# An antibody Fv against a TfoX N-terminal domain

Let's begin with an arginine. It sits on a helix among acidic neighbours, and both chains of our starting antibody reach it. Our target is a TfoX N-terminal domain-containing protein from Catenulispora, possibly just one domain of it.

Target: MSATQERFAELVARYLGVEGVTCPGTEPGARGFGRGGLKVNGKLFAMVSQDRLVLKLPSERVDQLSADGAGDRFDPRKNGVEMREWLVVDPDSDVDWERLAEEARVFVGAGGK

Starting antibody: VH: DVQLQESGPSLVKPSQTLSLTCSVTGDSITSLGWSWIRKFPGNRLEYMGYVYYNGRAYYNPSLKSRISITRDTSKNQYYLDLNSVTTEDTATYYCANNLLDYWGQGTLVTVSA VL: DIVLTQSPATLSVTPGNSVSLSCRASQSVYSALHWYQQKSHESPRLLIKYVSMLDSGIPSRFSGSGSGTDFTLSINSVETEDFGMYFCQQTTRKTTTFGGGTKLEIK

Predicted complex (target, then binder):
């Protein structure tokens, strides 16, 4: 298991038993995008893709974090078509995975209001 | 139930190193991030830094040349060392988890000749 | 650093009345703004995270609002246990910062 997967597993442990949060491996039929990810009210907010943490955040927040060197906009097909509300976290950056993941959970959870 | 308790000297002389211990119960320090915060006379709070689950640390740039945050996983403790203290380092020191939703009770450290 | 300015510095209120506390940020903190209470001789206690989400066990008389640079903590029908210091905190940057606090005291 990669260092990223180990760190993500620790993050998942933070959310065990949290109301509205579904942890990886508990949903039948999950394939492709969002497989093995954290969901709040059925909506993906955190996952590992291509051995990087990927978080759903407001597009302006993703742009700020990218400009600060914390990561890049998510381009899952590596073809220049970026998902504006998804940040790929740089594993060498000093960003706090716990704080960013919680920010993502709140953003995604609030979207259903 | 996570509980945190600060311990260490209440009086330190100028130019010495302030060394504090945070003892954590109810969770392993290898599974989360752990922080130090201080509150100055006059109610100003300052975030000092944290140590990650893997032992890597982040420090507030205002303290970076003087601060070290380390851990001992066998004792479930993490530590603050602040070098070359002056009377301006007099404060109540708190340990807390990285999301700052669990705090120790705080320990007053006075820096005085 | 992102500066958080809280006003008023002191707010006197008769129990049963409602109050609002202000926190203004020097630049946008988006929704990464949190509120803490600290009573005398106690550690800080998280009240509200991400502007408006009450932490577990916090009474519903507390609420939060705002976005960007301008945020408000509201307390409906202040109770005697609510007196103390209130701090806002931002977590948009690696170095998190706190506001200078508002003291809520009995009128």
């Amino acid at each position: 298991m990669s260092a990223t997967q180990e760190r993500f597993a620790e993050l998942v442990a933070r959310y065990l038993g949290v109301e509205g949060v579904t942890c990886p491996g508990t949903e039948p039929g999950a394939r492709g995008f969002g497989r093995g990810g954290l969901k709040v009210n059925g909506k993906l907010f955190a996952m590992v893709s291509q051995d990087r943490l990927v978080l759903k955040l407001p597009s302006e927040r993703v742009d700020q974090l990218s400009a600060d060197g914390a990561g890049d906009r998510f381009d899952p097909r590596k073809n220049g078509v970026e998902m504006r509300e998804w940040l790929v976290v740089d594993p060498d950056s000093d960003v706090d995975w716990e704080r960013l993941a919680e920010e993502a959970r709140v953003f995604v959870g609030a979207g259903g209001k | 139930d996570v509980q945190l308790q600060e311990s260490g000297p209440s009086l330190v002389k100028p130019s010495q190193t302030l060394s504090l211990t945070c003892s954590v119960t109810g969770d392993s320090i290898t599974s989360l991030g752990w922080s130090w915060i201080r509150k100055f006379p006059g109610n100003r709070l300052e975030y000092m830094g944290y140590v990650y689950y893997n032992g890597r640390a982040y420090y507030n740039p205002s303290l970076k040349s003087r601060i070290s945050i380390t851990r001992d996983t066998s004792k479930n403790q993490y530590y603050l060392d602040l070098n070359s203290v002056t009377t301006e380092d007099t404060a109540t020191y708190y340990c807390a988890n990285n999301l700052l939703d669990y705090w120790g009770q705080g320990t007053l450290v006075t820096v005085s000749a | 650093d992102i500066v958080l300015t809280q006003s008023p510095a002191t707010l006197s209120v008769t129990p049963g009345n409602s109050v609002s506390l202000s926190c203004r940020a020097s630049q946008s903190v988006y929704s990464a703004l949190h509120w803490y209470q600290q009573k005398s001789h106690e550690s800080p206690r998280l009240l509200i995270k991400y502007v408006s989400m009450l932490d577990s066990g916090i009474p519903s008389r507390f609420s939060g609002s705002g976005s960007g640079t301008d945020f408000t903590l509201s307390i409906n029908s202040v109770e005697t246990e609510d007196f103390g210091m209130y701090f806002c905190q931002q977590t948009t940057r690696k170095t998190t910062t706190f506001g200078g606090g508002t003291k809520l005291e009995i009128k």

That arginine is R99. Antibody residues carry HC or LC, for heavy or light chain, and are numbered sequentially along each; unprefixed residues are the target's. Every structure and outcome here is computed, and none is confirmed by experiment. We compare each candidate with the reference, the best design so far.

## LC A32→G and LC Y50→N

LC A32, in CDR-L1, has no steady contact. LC Y50, in CDR-L2, hydrogen-bonds to the backbone of R99 and E103 and lies against E102, E103 and V106.

The predicted result is a large loss in binding. The model cannot place this candidate reliably. Asparagine probably cannot cover the helix as the ring does, though glycine may also loosen its loop.

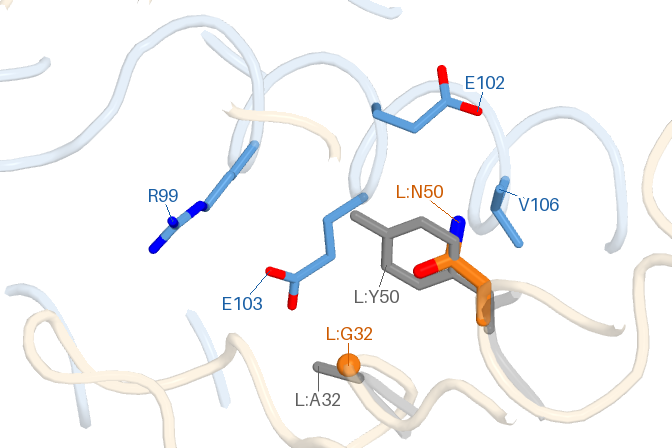
LC Y50→N and LC A32→G, overlaid on the earlier pose, with old side chains gray, new ones orange, and target R99, E102, E103 and V106 blue. Only one of the repeated predictions is pictured each time, with dashes for its possible hydrogen bonds; only those that persist from model to model count as bonds in the text.

## HC L32→G and HC Y50→L

HC L32, in CDR-H1, rests on E98. HC Y50, in CDR-H2, hydrogen-bonds to the backbone of D94.

Together, these replacements make the predicted interaction much stronger, giving us a new reference. The glycine only grazes R14 and E98, and the leucine D96. But HC N98 gains a hydrogen bond to E98, and HC L99 reaches E102. Perhaps less bulk lets CDR-H3 settle in; we cannot credit either replacement alone.

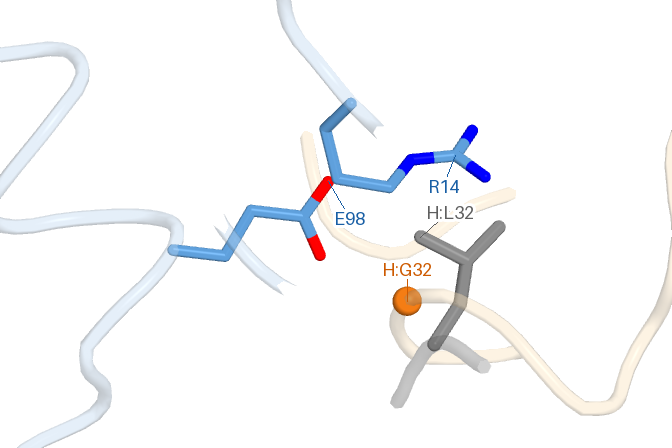
HC L32→G beside R14 and E98.

## HC D27→A and LC Y50→W

HC D27, in CDR-H1, forms a salt bridge with R14, and LC Y50 still holds the helix.

Here, predicted binding suffers. Alanine gives up the salt bridge, while tryptophan keeps the packing without the backbone hydrogen bonds. LC K49 also loses its salt bridge to E102. These missing polar links are the likely cost.

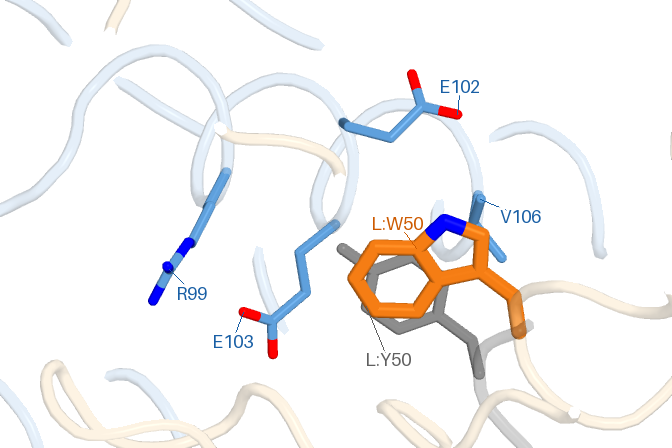
LC Y50→W with R99, E102, E103 and V106.

## HC S31→H and HC L99→I

HC S31, in CDR-H1, hydrogen-bonds to R14. HC L99, in CDR-H3, lies across E98, R99 and E102.

When we introduce this pair, modelled binding declines. Histidine touches A13 instead of bonding to R14, and isoleucine retains only E102. Branching nearer the backbone may spoil leucine's fit, though either replacement could be responsible.

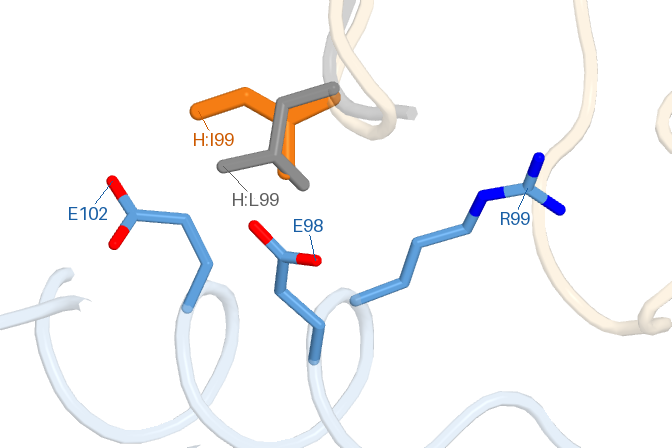
HC L99→I with E98, R99 and E102.

## LC T91→D

LC T91, in CDR-L3, just brushes R61.

For this candidate, binding probably persists about unchanged, so we keep the reference. Aspartate skims R99 without forming a salt bridge, which may be why its charge buys nothing.

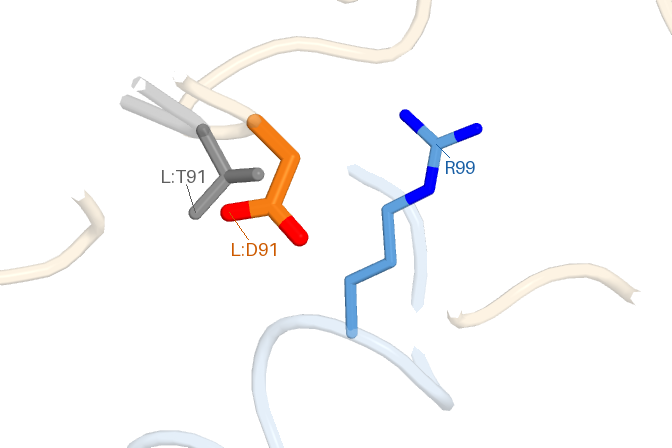
LC T91→D near R99.

## LC T92→V

Next door, LC T92 packs against R61.

The computed result is a gain in binding, and valine joins the reference. It touches R61 and Q64 only lightly, so the contacts don't explain this. Possibly the position prefers a methyl to a hydroxyl with no partner on the target.

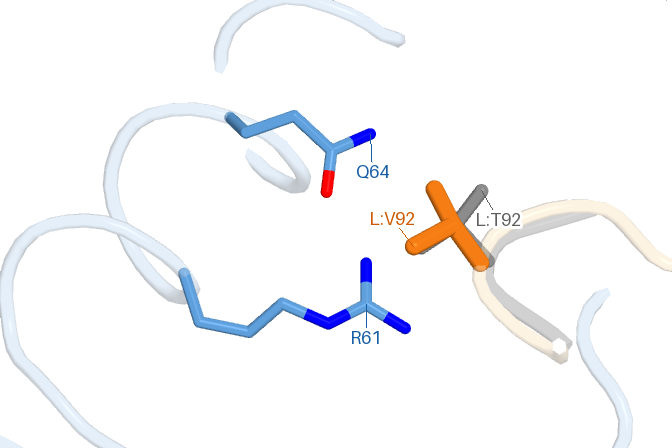
LC T92→V beside R61 and Q64.

## LC K94→R

LC K94, also in CDR-L3, meets D94 through packing, a salt bridge and a hydrogen bond to its backbone. Its own backbone bonds to R99.

Relative to the reference, arginine makes the predicted interaction weaker. It keeps the charge and all those contacts, so they offer no explanation.

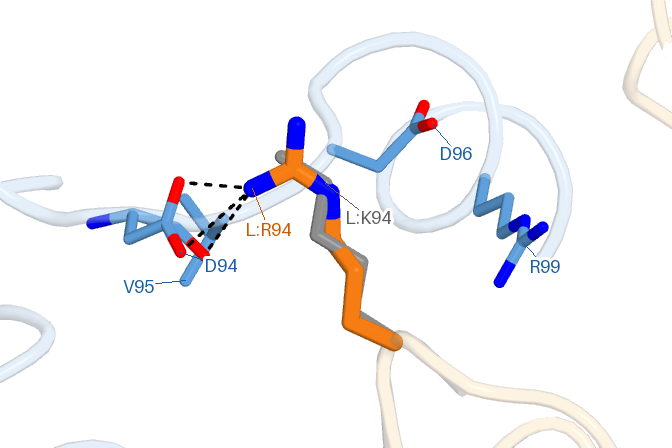
LC K94→R with D94, V95, D96 and R99.

## HC N98→H and LC R93→T

HC N98, in CDR-H3, hydrogen-bonds to D96, E98 and R99. LC R93, in CDR-L3, forms a salt bridge with D68.

Predicted binding suffers badly. Of those hydrogen bonds, histidine keeps only the one to D96, and threonine abandons D68. Asparagine's compact amide, both donor and acceptor, seems well matched to these mixed charges, but the lost salt bridge may matter too.

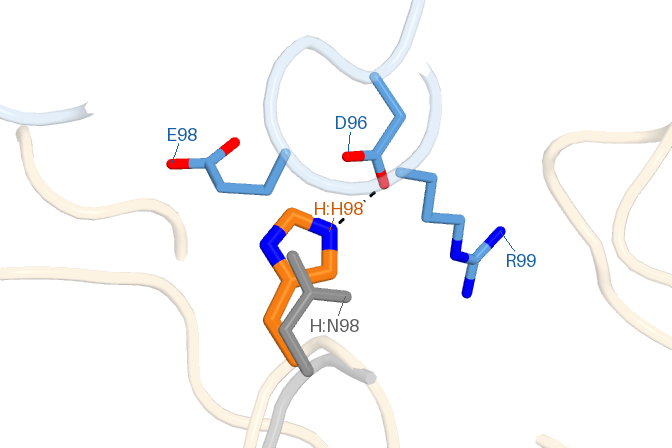
HC N98→H among D96, E98 and R99.

## LC A32→P and LC K94→R

LC A32 still lacks a steady contact, and LC K94 still holds D94 and R99.

With both replaced, modelled binding improves, and we carry both forward. Proline packs against R61 and E103, while nearby LC S28 and LC S31 gain hydrogen bonds to Q64 and E103. Arginine keeps the D94 salt bridge and now bonds to the backbone of V95. Remember that arginine alone is unfavorable on the same reference. So proline probably drives the gain, perhaps by bracing CDR-L1, or the two cooperate.

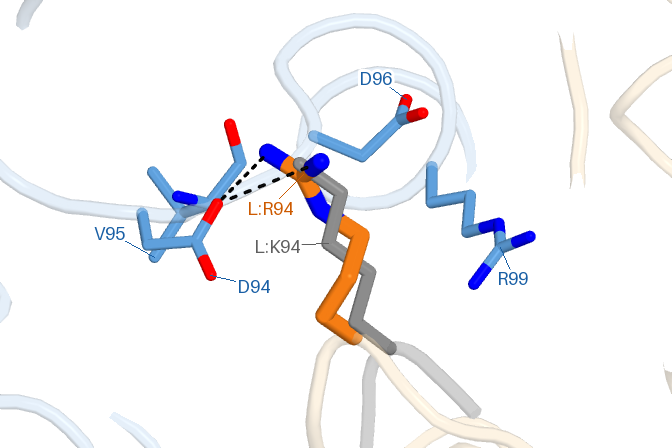
LC K94→R alongside D94, V95, D96 and R99.

## HC N98→H and HC L99→A

Back in CDR-H3, HC N98 bonds to D96, E98 and R99, and HC L99 covers E98, R99 and E102.

For this pair, binding probably deteriorates sharply. Histidine again bonds only to D96, and alanine makes no steady contact. The framework's HC Y47 also loses its hydrogen bond to R99. The centre of the interface seems to lose both polar and packing support.

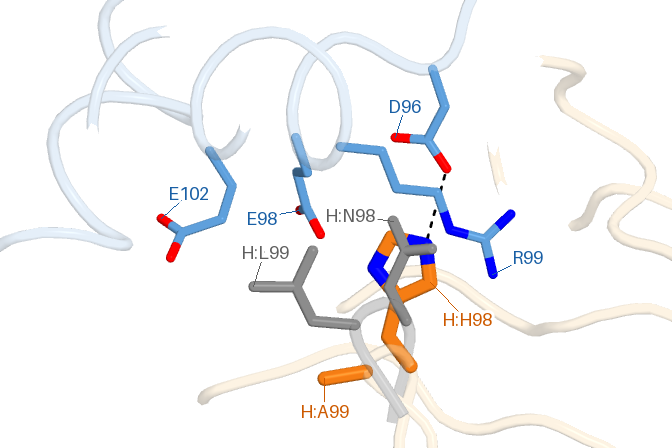
HC N98→H and HC L99→A with D96, E98, R99 and E102.

## HC G32→K and HC L99→Y

HC G32 lightly touches R14 and E98, while HC L99 lies on the R99 helix.

The prediction is a large loss in binding. Lysine hardly reaches E98. Tyrosine hydrogen-bonds to R14 and the backbone of E98, but HC D27 and HC S31 lose their bonds to R14. Added bulk may be displacing established partners.

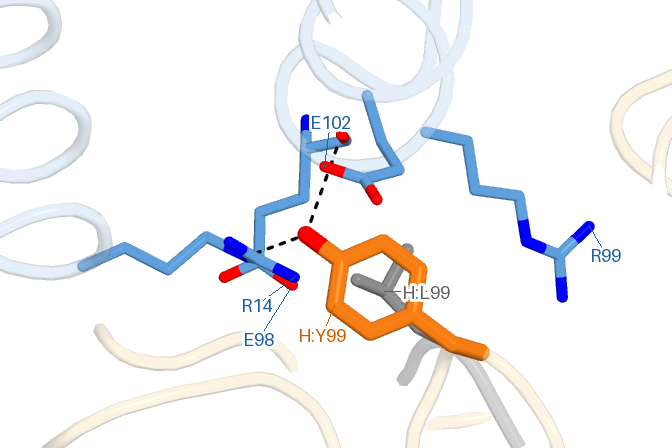
HC L99→Y with R14, E98, R99 and E102.

## HC G33→P and LC Y30→H

HC G33, in CDR-H1, grazes E98. LC Y30, in CDR-L1, spreads over E60, R61 and Q64.

These replacements make the modelled interaction much weaker. Proline still only grazes E98, histidine keeps just E60, and HC Y52 leaves D96. The smaller ring probably covers too little helix, and proline may distort its own loop.

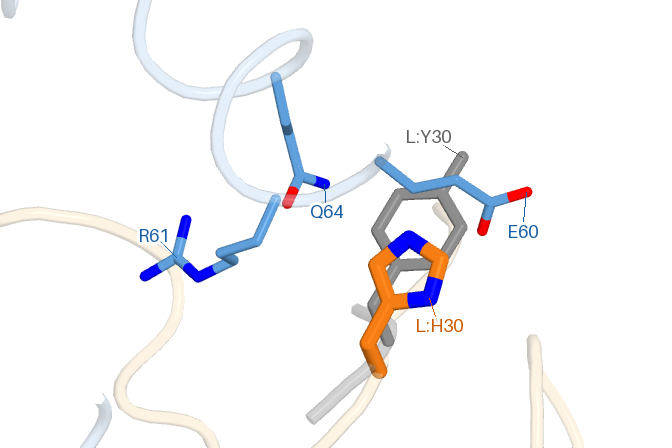
LC Y30→H against E60, R61 and Q64.

## LC T91→P

LC T91 remains in faint contact with R61.

With proline here, predicted binding suffers. It skims R99, as aspartate does, but LC S28 and LC S31 lose their hydrogen bonds and LC P32 leaves R61. The constrained backbone may unsettle neighbouring CDR-L1.

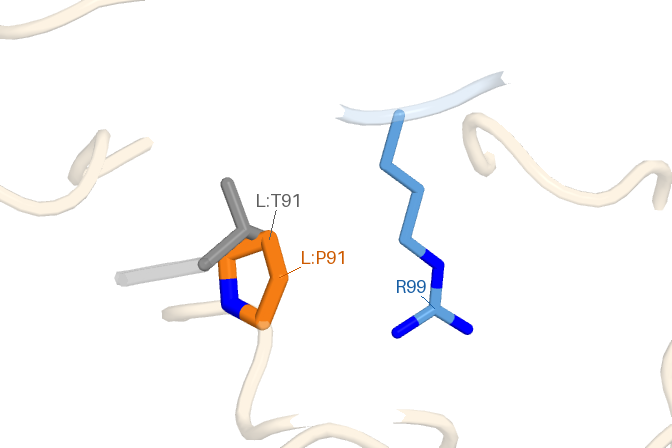
LC T91→P near R99.

## HC G32→Q and LC R93→Y

HC G32 sits by R14 and E98, and LC R93 pairs with D68.

When both are replaced, computed binding declines. Tyrosine packs against L65 and D68 but cannot form a salt bridge. Glutamine presses on R14, which again loses its bonds to HC D27 and HC S31. Crowding and lost charge are both plausible causes.

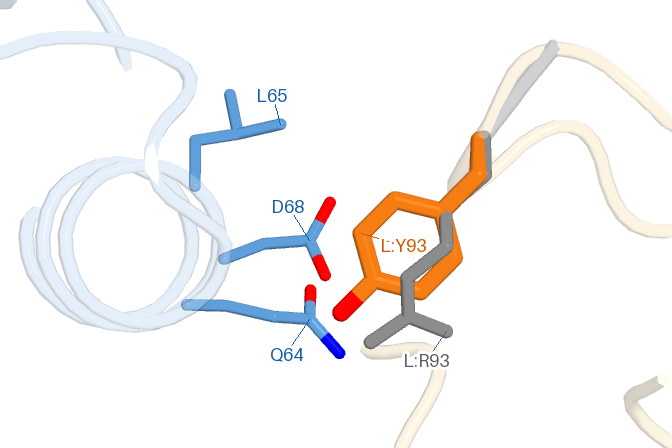
LC R93→Y with Q64, L65 and D68.

## HC S31→H and LC Y30→R

HC S31 hydrogen-bonds to R14 and rests against it. LC Y30 covers E60, R61 and Q64.

Binding probably deteriorates severely, and no trustworthy pose emerges. We can only guess why: histidine may disrupt the R14 bond, while arginine trades a flat ring for a positive charge near R61.

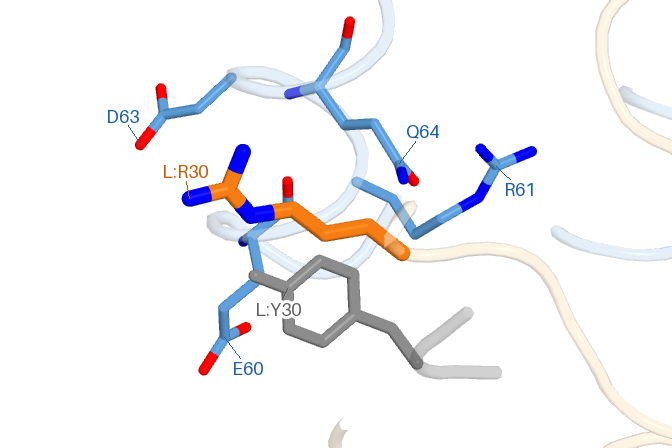
LC Y30→R, overlaid on the earlier pose, with E60, R61, D63 and Q64.

## LC R93→K and LC R94→H

These CDR-L3 arginines form salt bridges with D68 and D94, respectively; LC R94 also bonds to V95 and R99.

The predicted result is a loss in binding. Lysine bonds to R99 through its backbone but misses D68. Histidine hydrogen-bonds to D94 and packs along D94, V95 and D96. Those contacts apparently cannot make up for the missing salt bridges.

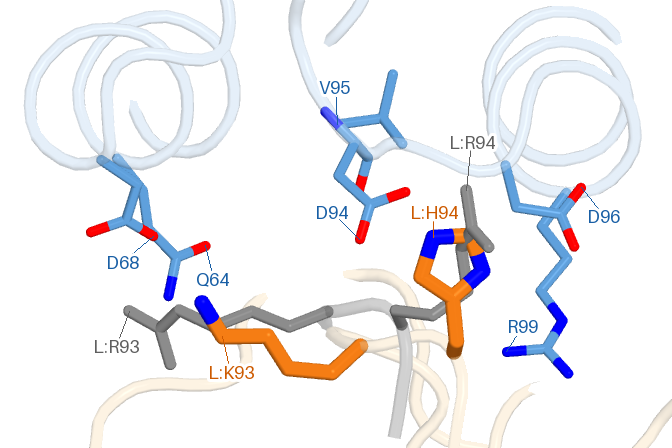
LC R93→K and LC R94→H with Q64, D68, D94, V95, D96 and R99.

## What this target wants

Our best design carries HC L32→G, HC Y50→L, LC A32→P, LC T92→V and LC K94→R. It has a confidently modelled interface and is predicted to bind far better than the start.

Final antibody: VH: DVQLQESGPSLVKPSQTLSLTCSVTGDSITSGGWSWIRKFPGNRLEYMGLVYYNGRAYYNPSLKSRISITRDTSKNQYYLDLNSVTTEDTATYYCANNLLDYWGQGTLVTVSA VL: DIVLTQSPATLSVTPGNSVSLSCRASQSVYSPLHWYQQKSHESPRLLIKYVSMLDSGIPSRFSGSGSGTDFTLSINSVETEDFGMYFCQQTVRRTTTFGGGTKLEIK

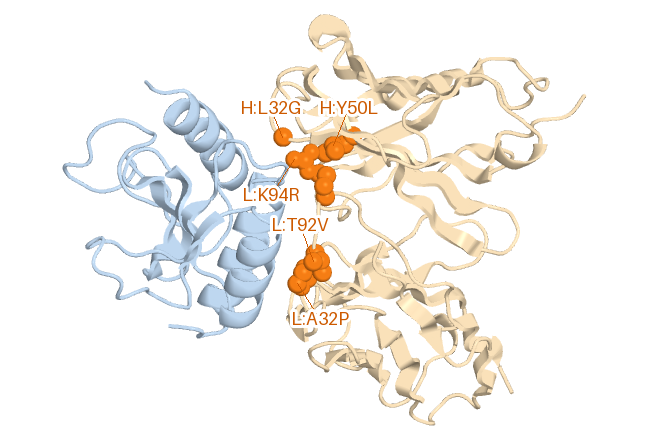
The final complex, target pale blue and antibody pale orange, with side chains that differ from the start as orange spheres.

Since most replacements come in pairs, treat single-position lessons as inferences. Around R99, the predictions favor a compact amide at HC N98, bonding to D96, E98 and R99, with leucine's shape at HC L99. They favor tyrosines on the helices: LC Y50 over E102, E103 and V106, and LC Y30 over E60, R61 and Q64.

Toward the edges, they favor complementary charges: HC D27 for R14, supported by small, polar HC S31; LC R93 for D68; and a long positive side chain for D94, with LC R94 preferred only alongside LC P32. That proline and LC V92 supply compact, nonpolar side chains near R61.

What should you avoid? The predictions discourage bulk at HC positions 31 and 32, proline at LC position 91 and possibly HC position 33, and trading salt bridges or central hydrogen bonds for extra packing.